The target was a tail completion and sheath stabilizer protein from an uncultured Caudovirales phage, possibly only one domain of it. Proteins of this kind help finish and stabilize the tails of certain phages.

The target sequence: MTPDYTKVASYDVRSYLWARLQAAGLLTASNYIADGFEIPLVPIIPAQQVPEFNNLLAGRTYIIYDVAQSRARNTNFWASEESITFEVVSKNAAEIQTLVNFITDEFRRYEKSALDVNVSMASTSKFSFLWFALESADPVQSYQNEGGFMTGLVTIKYAYTREVDGITGKYL

The binder was a 71-residue minibinder, and its starting sequence: MSPRERFFLRFLKNLQVFFEFKLIDREDFKELVKILQRFFSKEEIEEYKEKYKKNFSSEFLEEFEKALKEQ

Computed backbone of the complex, before any changes:
């Protein structure tokens, strides 16, 4: 099998969160048209892609995310550490508090959060998550943003290993 | 195969590669086994280990069993 270097751990984390938010009825997709097809826009968007979806996001609650990476140890083959900041954007302060609390509760449980992600993503993932921890949660900004939007922030940290080829030791 | 079994196998396959390529030392190996024990009960580990033992080398399984007994 050819290695798929486009696989990233943060996408599994984002995909897990989306599945949980949908199951809880807390966030729904917006639709847009691509090549004549109506396509749902998942409202958990990498920060650099937000301008592409301005019209679909206008007036709606959505989440922006951004990833930073750090190393857990000098041996990069067995584990890596990353953090994700989720920025919840909404005109509704109660909704921000709800989403911040939900994200916090999903990812503050260390190995239990990791097990939930691993099981949820078992058939598609190249990653095994070891633990998740809450780094910070800031539920509502104290000043108003342009247009009446407010934001809340949740930063989580996690560690993972990646599936590797048993002969070459390279990523699968 | 259940999602839980699939995760177990993925974890153990990665651990075998790390062991065989000497990418981790004995303490890191034991720590990863300890983490696995936080995910799965003792009974589950024995069941899956026996069910899938042919997927792994004897040398690796011996070290895995030693680490399991050290708790």
């Amino acid at each position: 099998m050819t290695p798929d270097y486009t696989k990233v751990a943060s996408y599994d984390v984002r995909s897990y969160l989306w599945a949980r938010l949908q199951a809880a009825g807390l966030l729904t997709a917006s639709n847009y048209i691509a090549d004549g097809f109506e396509i749902p826009l998942v409202p958990i968007i990498p920060a650099q892609q937000v301008p592409e979806f301005n019209n679909l996001l206008a007036g709606r609650t959505y989440i922006i995310y951004d990833v930073a990476q750090s190393r857990a140890r000098n041996t990069n083959f067995w584990a890596s550490e990353e953090s994700i900041t989720f920025e919840v954007v909404s005109k509704n302060a109660a909704e921000i508090q709800t989403l911040v609390n939900f994200i916090t509760d999903e990812f503050r449980r260390y190995e239990k959060s990791a097990l939930d992600v691993n099981v949820s993503m078992a058939s598609t993932s190249k990653f095994s998550f070891l633990w998740f921890a809450l780094e910070s949660a800031d539920p509502v900004q104290s000043y108003q943003n342009e247009g009446g939007f407010m934001t809340g922030l949740v930063t989580i940290k996690y560690a993972y290993t990646r599936e590797v080829d048993g002969i070459t030791g390279k990523y699968l | 195969m259940s999602p839980r079994e699939r995760f177990f196998l993925r974890f153990l396959k990665n651990l075998q590669v790390f062991f065989e390529f000497k990418l981790i030392d004995r303490e890191d190996f034991k720590e990863l086994v300890k983490i696995l024990q936080r995910f799965f009960s003792k009974e589950e580990i024995e069941e899956y280990k026996e069910k899938y033992k042919k997927n792994f080398s004897s040398e690796f399984l011996e070290e895995f069993e030693k680490a399991l007994k050290e708790q």

Structures and binding effects alike were computed, and only experiments could confirm them.

The site on the target combined a helix (Glu111 to Met121), neighboring strands (Phe127 to Leu130, with Thr161 and Arg162) and several loops. It was largely greasy, with Leu115, Val119, Leu130 and Trp78 exposed to the binder. Glu111 and Glu163 added negative charge, and the loop from Val164 to Gly169 offered exposed backbone. The binder covered this surface with two helices and the loop joining them. Its helix 1 ran from the target's helix to the glycine-rich loop, while its helix 2 lay over Trp78, Leu130 and Glu111.

The first mutant carried two swaps near the start of the binder's helix 1, P3L and F7A. Together they were predicted to be advantageous, and both were kept. Pro3 had touched the target's Val119; Leu3 reached Ala122 as well. Phe7 had lain against Leu115, Asn118 and Ser128, whereas Ala7 kept a smaller contact with Asn118 and Val119. A plausible reason is that the smaller residue 7 relieved crowding, but the pair was not separated.

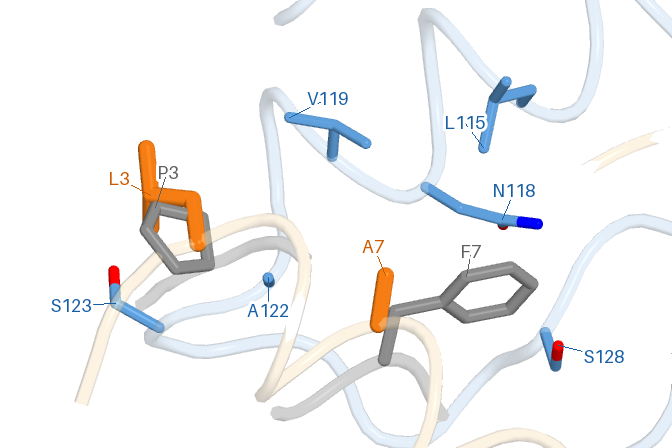
Close-up of P3L and F7A, with the old side chains in gray, the new ones in orange and target residues including Val119, Asn118 and Leu115 in blue. Each close-up shows one of several predicted models, with close polar atoms joined by dashes; some don't hold up in repeat predictions, and the text doesn't count them.

Next came K13I and N14Q, side by side in the binder's helix 1. Predicted binding was greatly reduced, so neither swap was kept. Lys13 had formed a salt bridge with the target's Glu163, and Asn14 had hydrogen-bonded to Thr161 and to the backbone of Glu163. The mutant had no reliable modelled pose, so its new contacts could not be read. Losing the positive charge opposite Glu163 may have contributed.

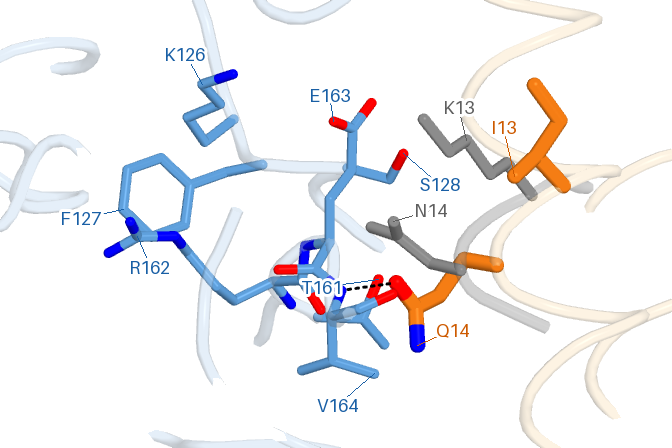
Close-up of K13I and N14Q near the target's Glu163, Thr161 and Arg162.

Three swaps followed: R10K in the binder's helix 1, L23Y in the loop between the helices, and F40Y just after helix 2. Predicted binding was improved, and all three joined the best design so far. Arg10 had paired with the target's Glu163; Lys10 instead hydrogen-bonded to the backbone of Ala122 and Ser125. Leu23 had made little contact, while Tyr23 packed on Gly169 and hydrogen-bonded to its backbone. Tyr40 still packed on Leu115, as Phe40 had. The polar group gained at residue 23 probably suited the exposed loop, though the swaps were tested only together.

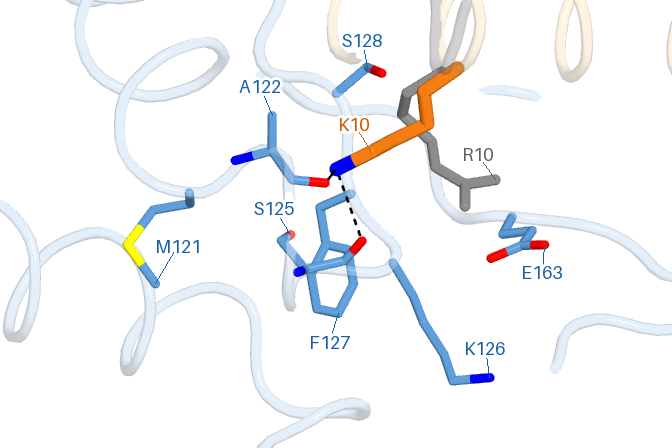
Close-up of R10K beside the target's Ala122, Ser125 and Glu163.

Y40W was then tried alone, at the same position after the binder's helix 2. It was predicted to be damaging. Both Tyr40 and Trp40 packed on the target's Leu115, so the contacts did not explain the loss; tryptophan's greater bulk may have fitted less well. Tyr40 stayed.

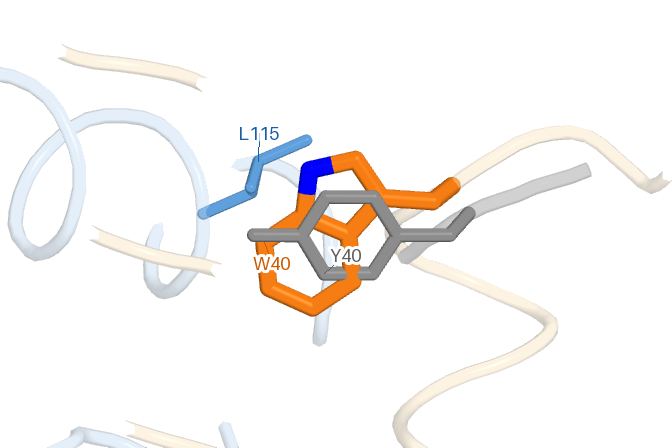
Close-up of Y40W against the target's Leu115.

Another mutant combined A7L and F11L in the binder's helix 1 with R38H in helix 2. Predicted binding fell sharply, and the best design so far was unchanged. Ala7 had touched the target's Asn118 and Val119, Phe11 had covered Leu130, and Arg38 had made a salt bridge with Glu111. With no dependable pose for the mutant, no single swap could be blamed, although histidine would usually be a weaker partner for Glu111 than arginine.

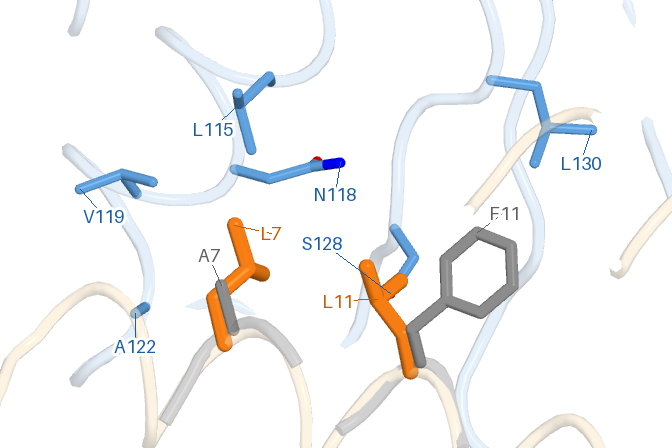
Close-up of A7L and F11L, laid onto the earlier design's pose, near the target's Asn118, Val119 and Leu130.

L3M and K10A in the binder's helix 1 were joined by R38K in helix 2. This mutant, too, was predicted to be strongly damaging, and it was set aside. Met3 shifted from the target's Val119 to Ser123 while keeping Ala122. Ala10 lost the hydrogen bonds that Lys10 had made to the backbone of Ala122 and Ser125, and Lys38 still packed on Glu111 but without the salt bridge. Lost polar contacts offer a likely explanation, but the share of each swap is unknown.

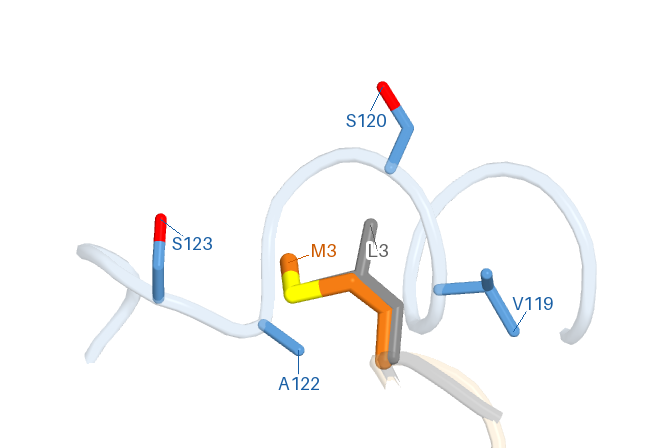
Close-up of L3M near the target's Val119, Ala122 and Ser123.

I35Y was a single swap in the binder's helix 2. It was predicted to be tolerated, with binding essentially unchanged, and Ile35 was retained. Ile35 had packed on the target's Leu130; Tyr35 kept that contact and added Glu111 and Trp131. Tyrosine has both a greasy ring and a polar end, which may be why it could replace isoleucine here, but the extra contacts brought no predicted gain.

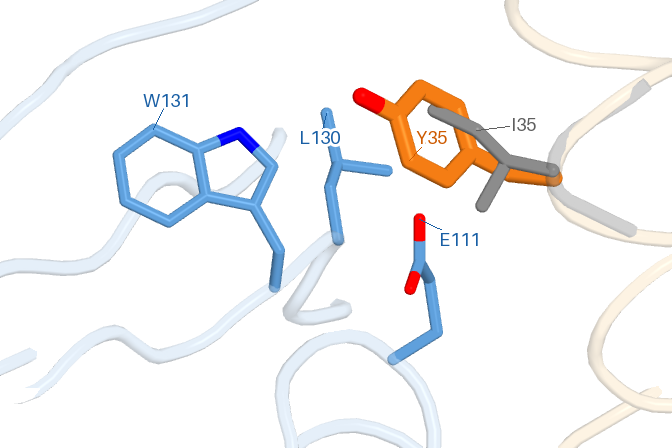
Close-up of I35Y beside the target's Glu111, Leu130 and Trp131.

F18V and F21S changed two aromatic residues toward the end of the binder's helix 1. Predicted binding was much reduced, and both phenylalanines stayed. Phe18 had packed on the target's Trp78, Thr161 and Val164, but Val18 held only Trp78. Phe21 had covered the loop from Gly166 to Gly169, and Ser21 made no lasting contact there. The smaller side chains probably left greasy surface uncovered, though the two losses cannot be weighed separately.

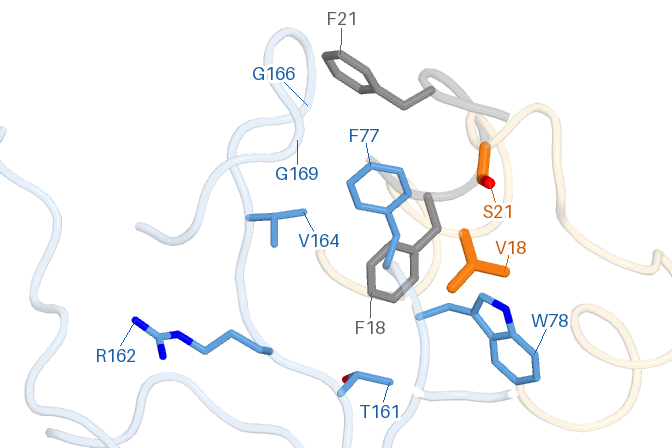
Close-up of F18V and F21S near the target's Trp78, Val164 and Gly169.

L32P placed a proline within the binder's helix 2. On its own, this swap was predicted to be severely damaging, and Leu32 was kept. Leu32 had packed on the target's Trp78 and Leu130; Pro32 touched only Trp78. Contacts made by Phe18, Tyr23 and Asp28 were lost too. Proline commonly disrupts helices, which would fit such a widespread effect.

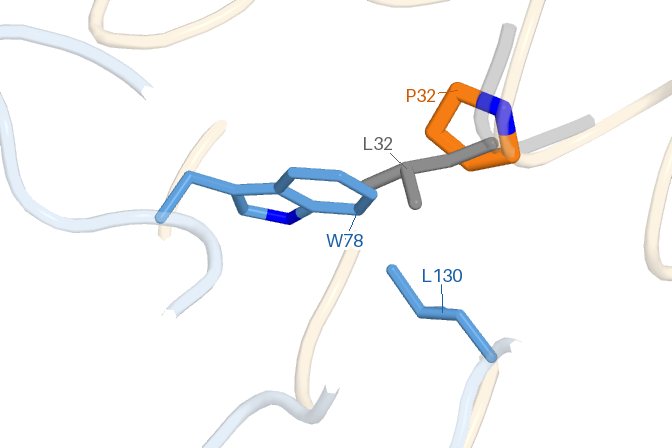
Close-up of L32P beside the target's Trp78 and Leu130.

The following mutant joined L3A and F19W in the binder's helix 1 with Y23F in the connecting loop. It was predicted to bind far less well and was not adopted. Ala3 kept the target's Val119 but lost Ala122. Residue 19 had no steady target contact before or after. Phe23 still packed on Gly169, and also on Val164, but could no longer hydrogen-bond through its side chain. That missing hydroxyl is one possible cause among three untested ones.

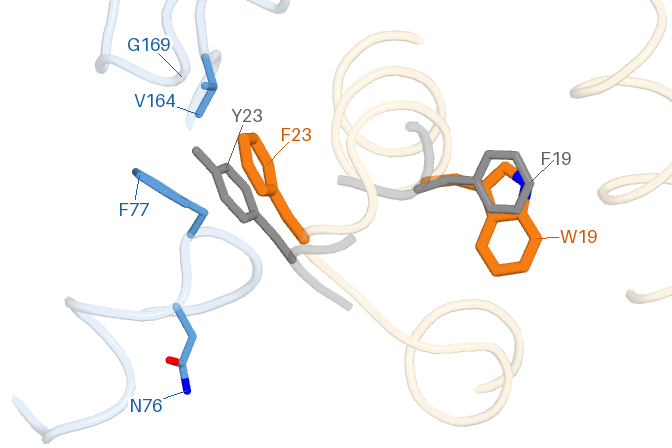
Close-up of F19W and Y23F near the target's Val164, Gly169 and Phe77.

F39M was tested alone in the binder's helix 2. It was predicted to be advantageous, so Met39 entered the best design so far. Phe39 had packed on the target's Glu111, Ala114, Leu115 and Leu130; Met39 kept all but Ala114. A flexible, greasy side chain may have suited this patch better than a rigid ring, even with one contact fewer.

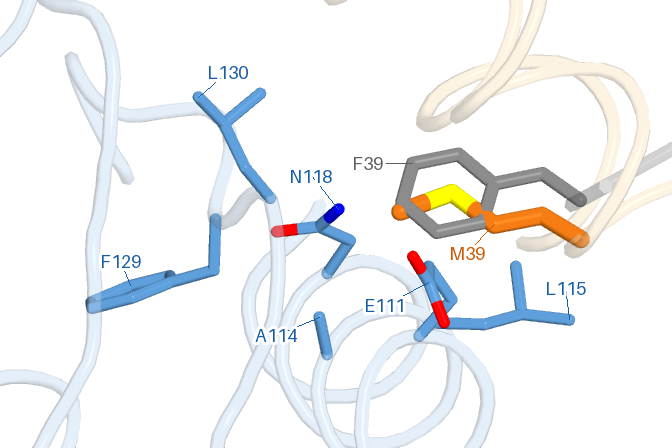
Close-up of F39M against the target's Glu111, Ala114, Leu115 and Leu130.

F18Y in the binder's helix 1 was paired with L32H in helix 2. The pair was predicted to be tolerated, leaving binding about the same, and neither swap was carried forward. Tyr18 kept Phe18's packing on the target's Trp78, Thr161 and Val164 and added hydrogen bonds to the backbone of Trp78 and Arg162. His32 still packed on Trp78 and Leu130. Both new residues kept a ring or flat face for this surface, which may explain the tolerance.

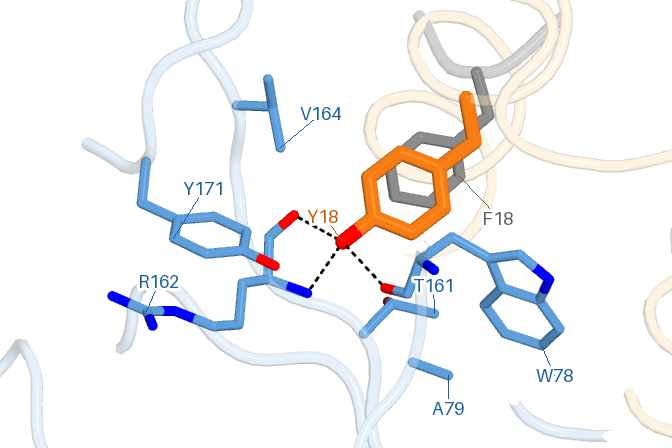
Close-up of F18Y near the target's Trp78, Thr161, Arg162 and Val164.

L3D put an acidic residue at the start of the binder's helix 1. Predicted binding was nearly unchanged, and Leu3 remained. Asp3 still packed on the target's Val119 and Ala122. Charge would not normally be favored beside such greasy residues, so the result suggests that this position was not demanding.

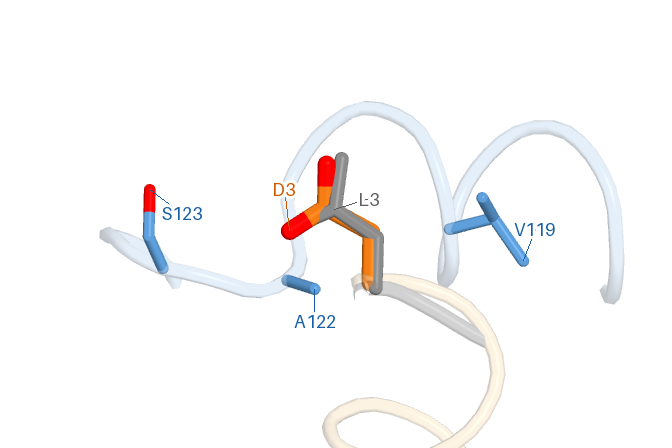
Close-up of L3D beside the target's Val119, Ala122 and Ser123.

A7P and V17F in the binder's helix 1 came together with Y23L in the connecting loop. The mutant was predicted to be highly damaging, and all three swaps were dropped. Pro7 kept the target's Asn118 and Val119, and Phe17 gained firmer packing on Val164, Gly166 and Gly169. Leu23, however, lost Tyr23's hydrogen bonds to the backbone of Gly166 and Gly169 and touched only Asn76. That loss is a reasonable suspect, as is proline within a helix.

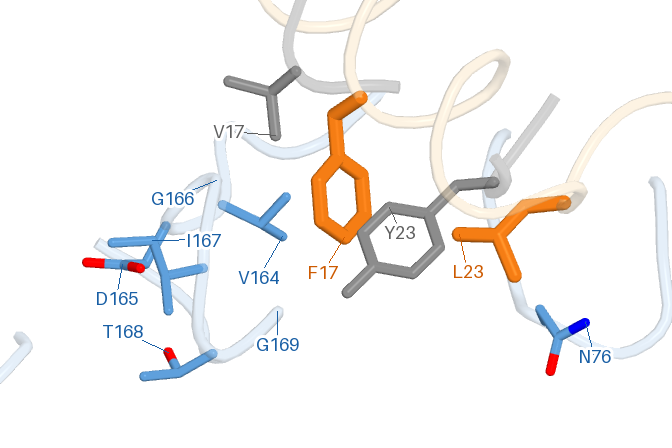
Close-up of V17F and Y23L near the target's Asn76, Val164, Gly166 and Gly169.

F18Y returned in the binder's helix 1, this time with M39E in helix 2. Predicted binding dropped steeply, and Phe18 and Met39 stayed. No trustworthy pose was available for comparison. Since F18Y had been tolerated alongside L32H, suspicion falls on Glu39, whose negative charge would have replaced a greasy contact with the target's Leu115 and Leu130 and sat near Glu111.

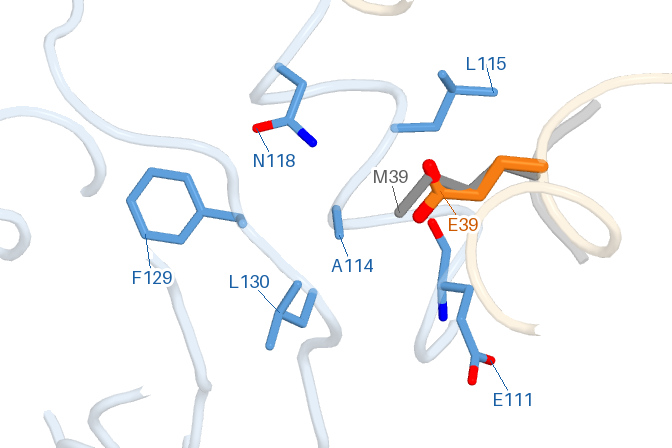
Close-up of M39E near the target's Glu111, Leu115 and Leu130.

F11I and F18W both lay in the binder's helix 1. This mutant was predicted to be tolerated, with no clear change in binding, so the best design so far stood. Ile11 kept the target's Ser128 but lost Leu130 and a backbone hydrogen bond to Ser128. Trp18 packed on Phe77 and Trp78 but gave up Thr161 and Val164. Keeping an aromatic residue against Trp78 may have helped offset the losses.

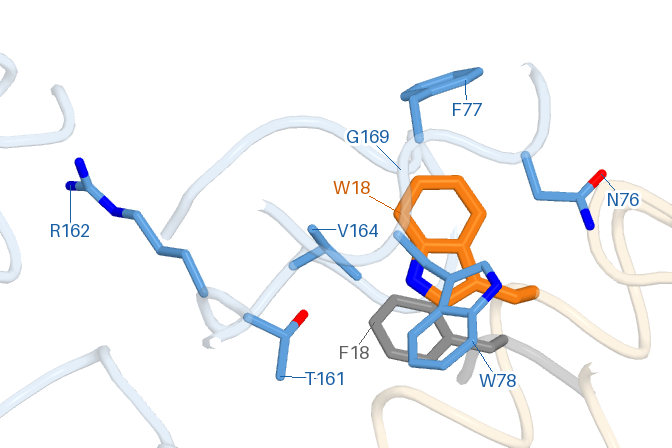
Close-up of F18W beside the target's Phe77, Trp78, Thr161 and Val164.

K10H was a single swap in the binder's helix 1. Predicted binding was again about the same, and Lys10 was retained. Lys10 had hydrogen-bonded to the backbone of the target's Ala122 and Ser125; His10 instead hydrogen-bonded to Glu163 and packed on Lys126 and Phe127. Either polar side chain could apparently find a partner here.

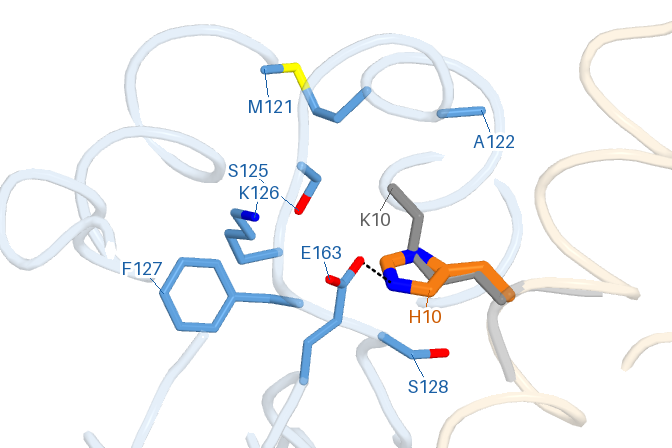
Close-up of K10H near the target's Ala122, Ser125, Phe127 and Glu163.

The overall best was therefore the design that gained F39M, which also carried P3L, F7A, R10K, L23Y and F40Y. Its predicted binding was far better than that of the starting design, and its modelled interface was confident.

The best sequence: MSLRERAFLKFLKNLQVFFEFKYIDREDFKELVKILQRMYSKEEIEEYKEKYKKNFSSEFLEEFEKALKEQ

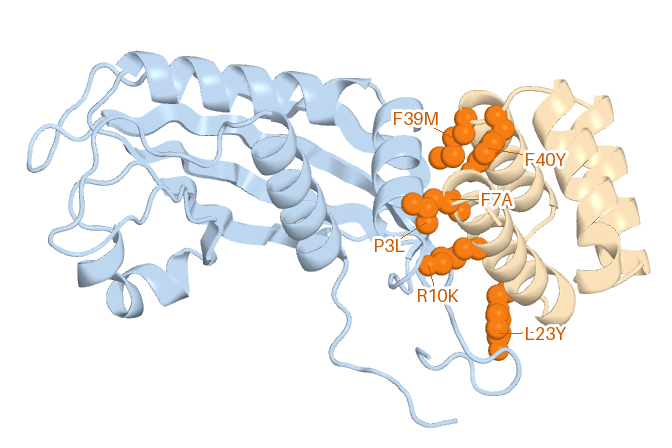
The whole final complex, with the target in pale blue, the binder in pale orange and the side chains that differ from the start shown as orange spheres.

For this target, the predictions favored a binder that laid greasy side chains over Trp78, Leu115 and Leu130 and placed polar groups where the surface could answer them. At binder position 18 they favored an aromatic residue: phenylalanine, tyrosine and tryptophan all appeared workable, while valine occurred only in a poor combination. Phe21 covered the glycine-rich loop, and its loss to serine, in that same combination, was unpromising. Position 39 favored methionine over phenylalanine, and glutamate there looked risky beside Glu111. Position 35 accepted isoleucine or tyrosine. Position 32 accepted leucine, and histidine alongside F18Y, but not proline.

Among polar positions, residue 10 suited lysine or histidine. Tyr23 was worth keeping for its hydrogen bonds to the loop backbone, and Arg38 for its salt bridge with Glu111, though their replacements were tested only in groups. The same doubt covers Lys13 and Asn14, which faced Glu163 and Thr161. Tyr40 was preferred to tryptophan against Leu115. Position 3 seemed forgiving, since even aspartate was tolerated, and Ala7 belonged to a favorable pair, although its own effect was never isolated. Above all, the predictions advised against proline in helix 2, added negative charge near Glu111, and trading away several established contacts at once.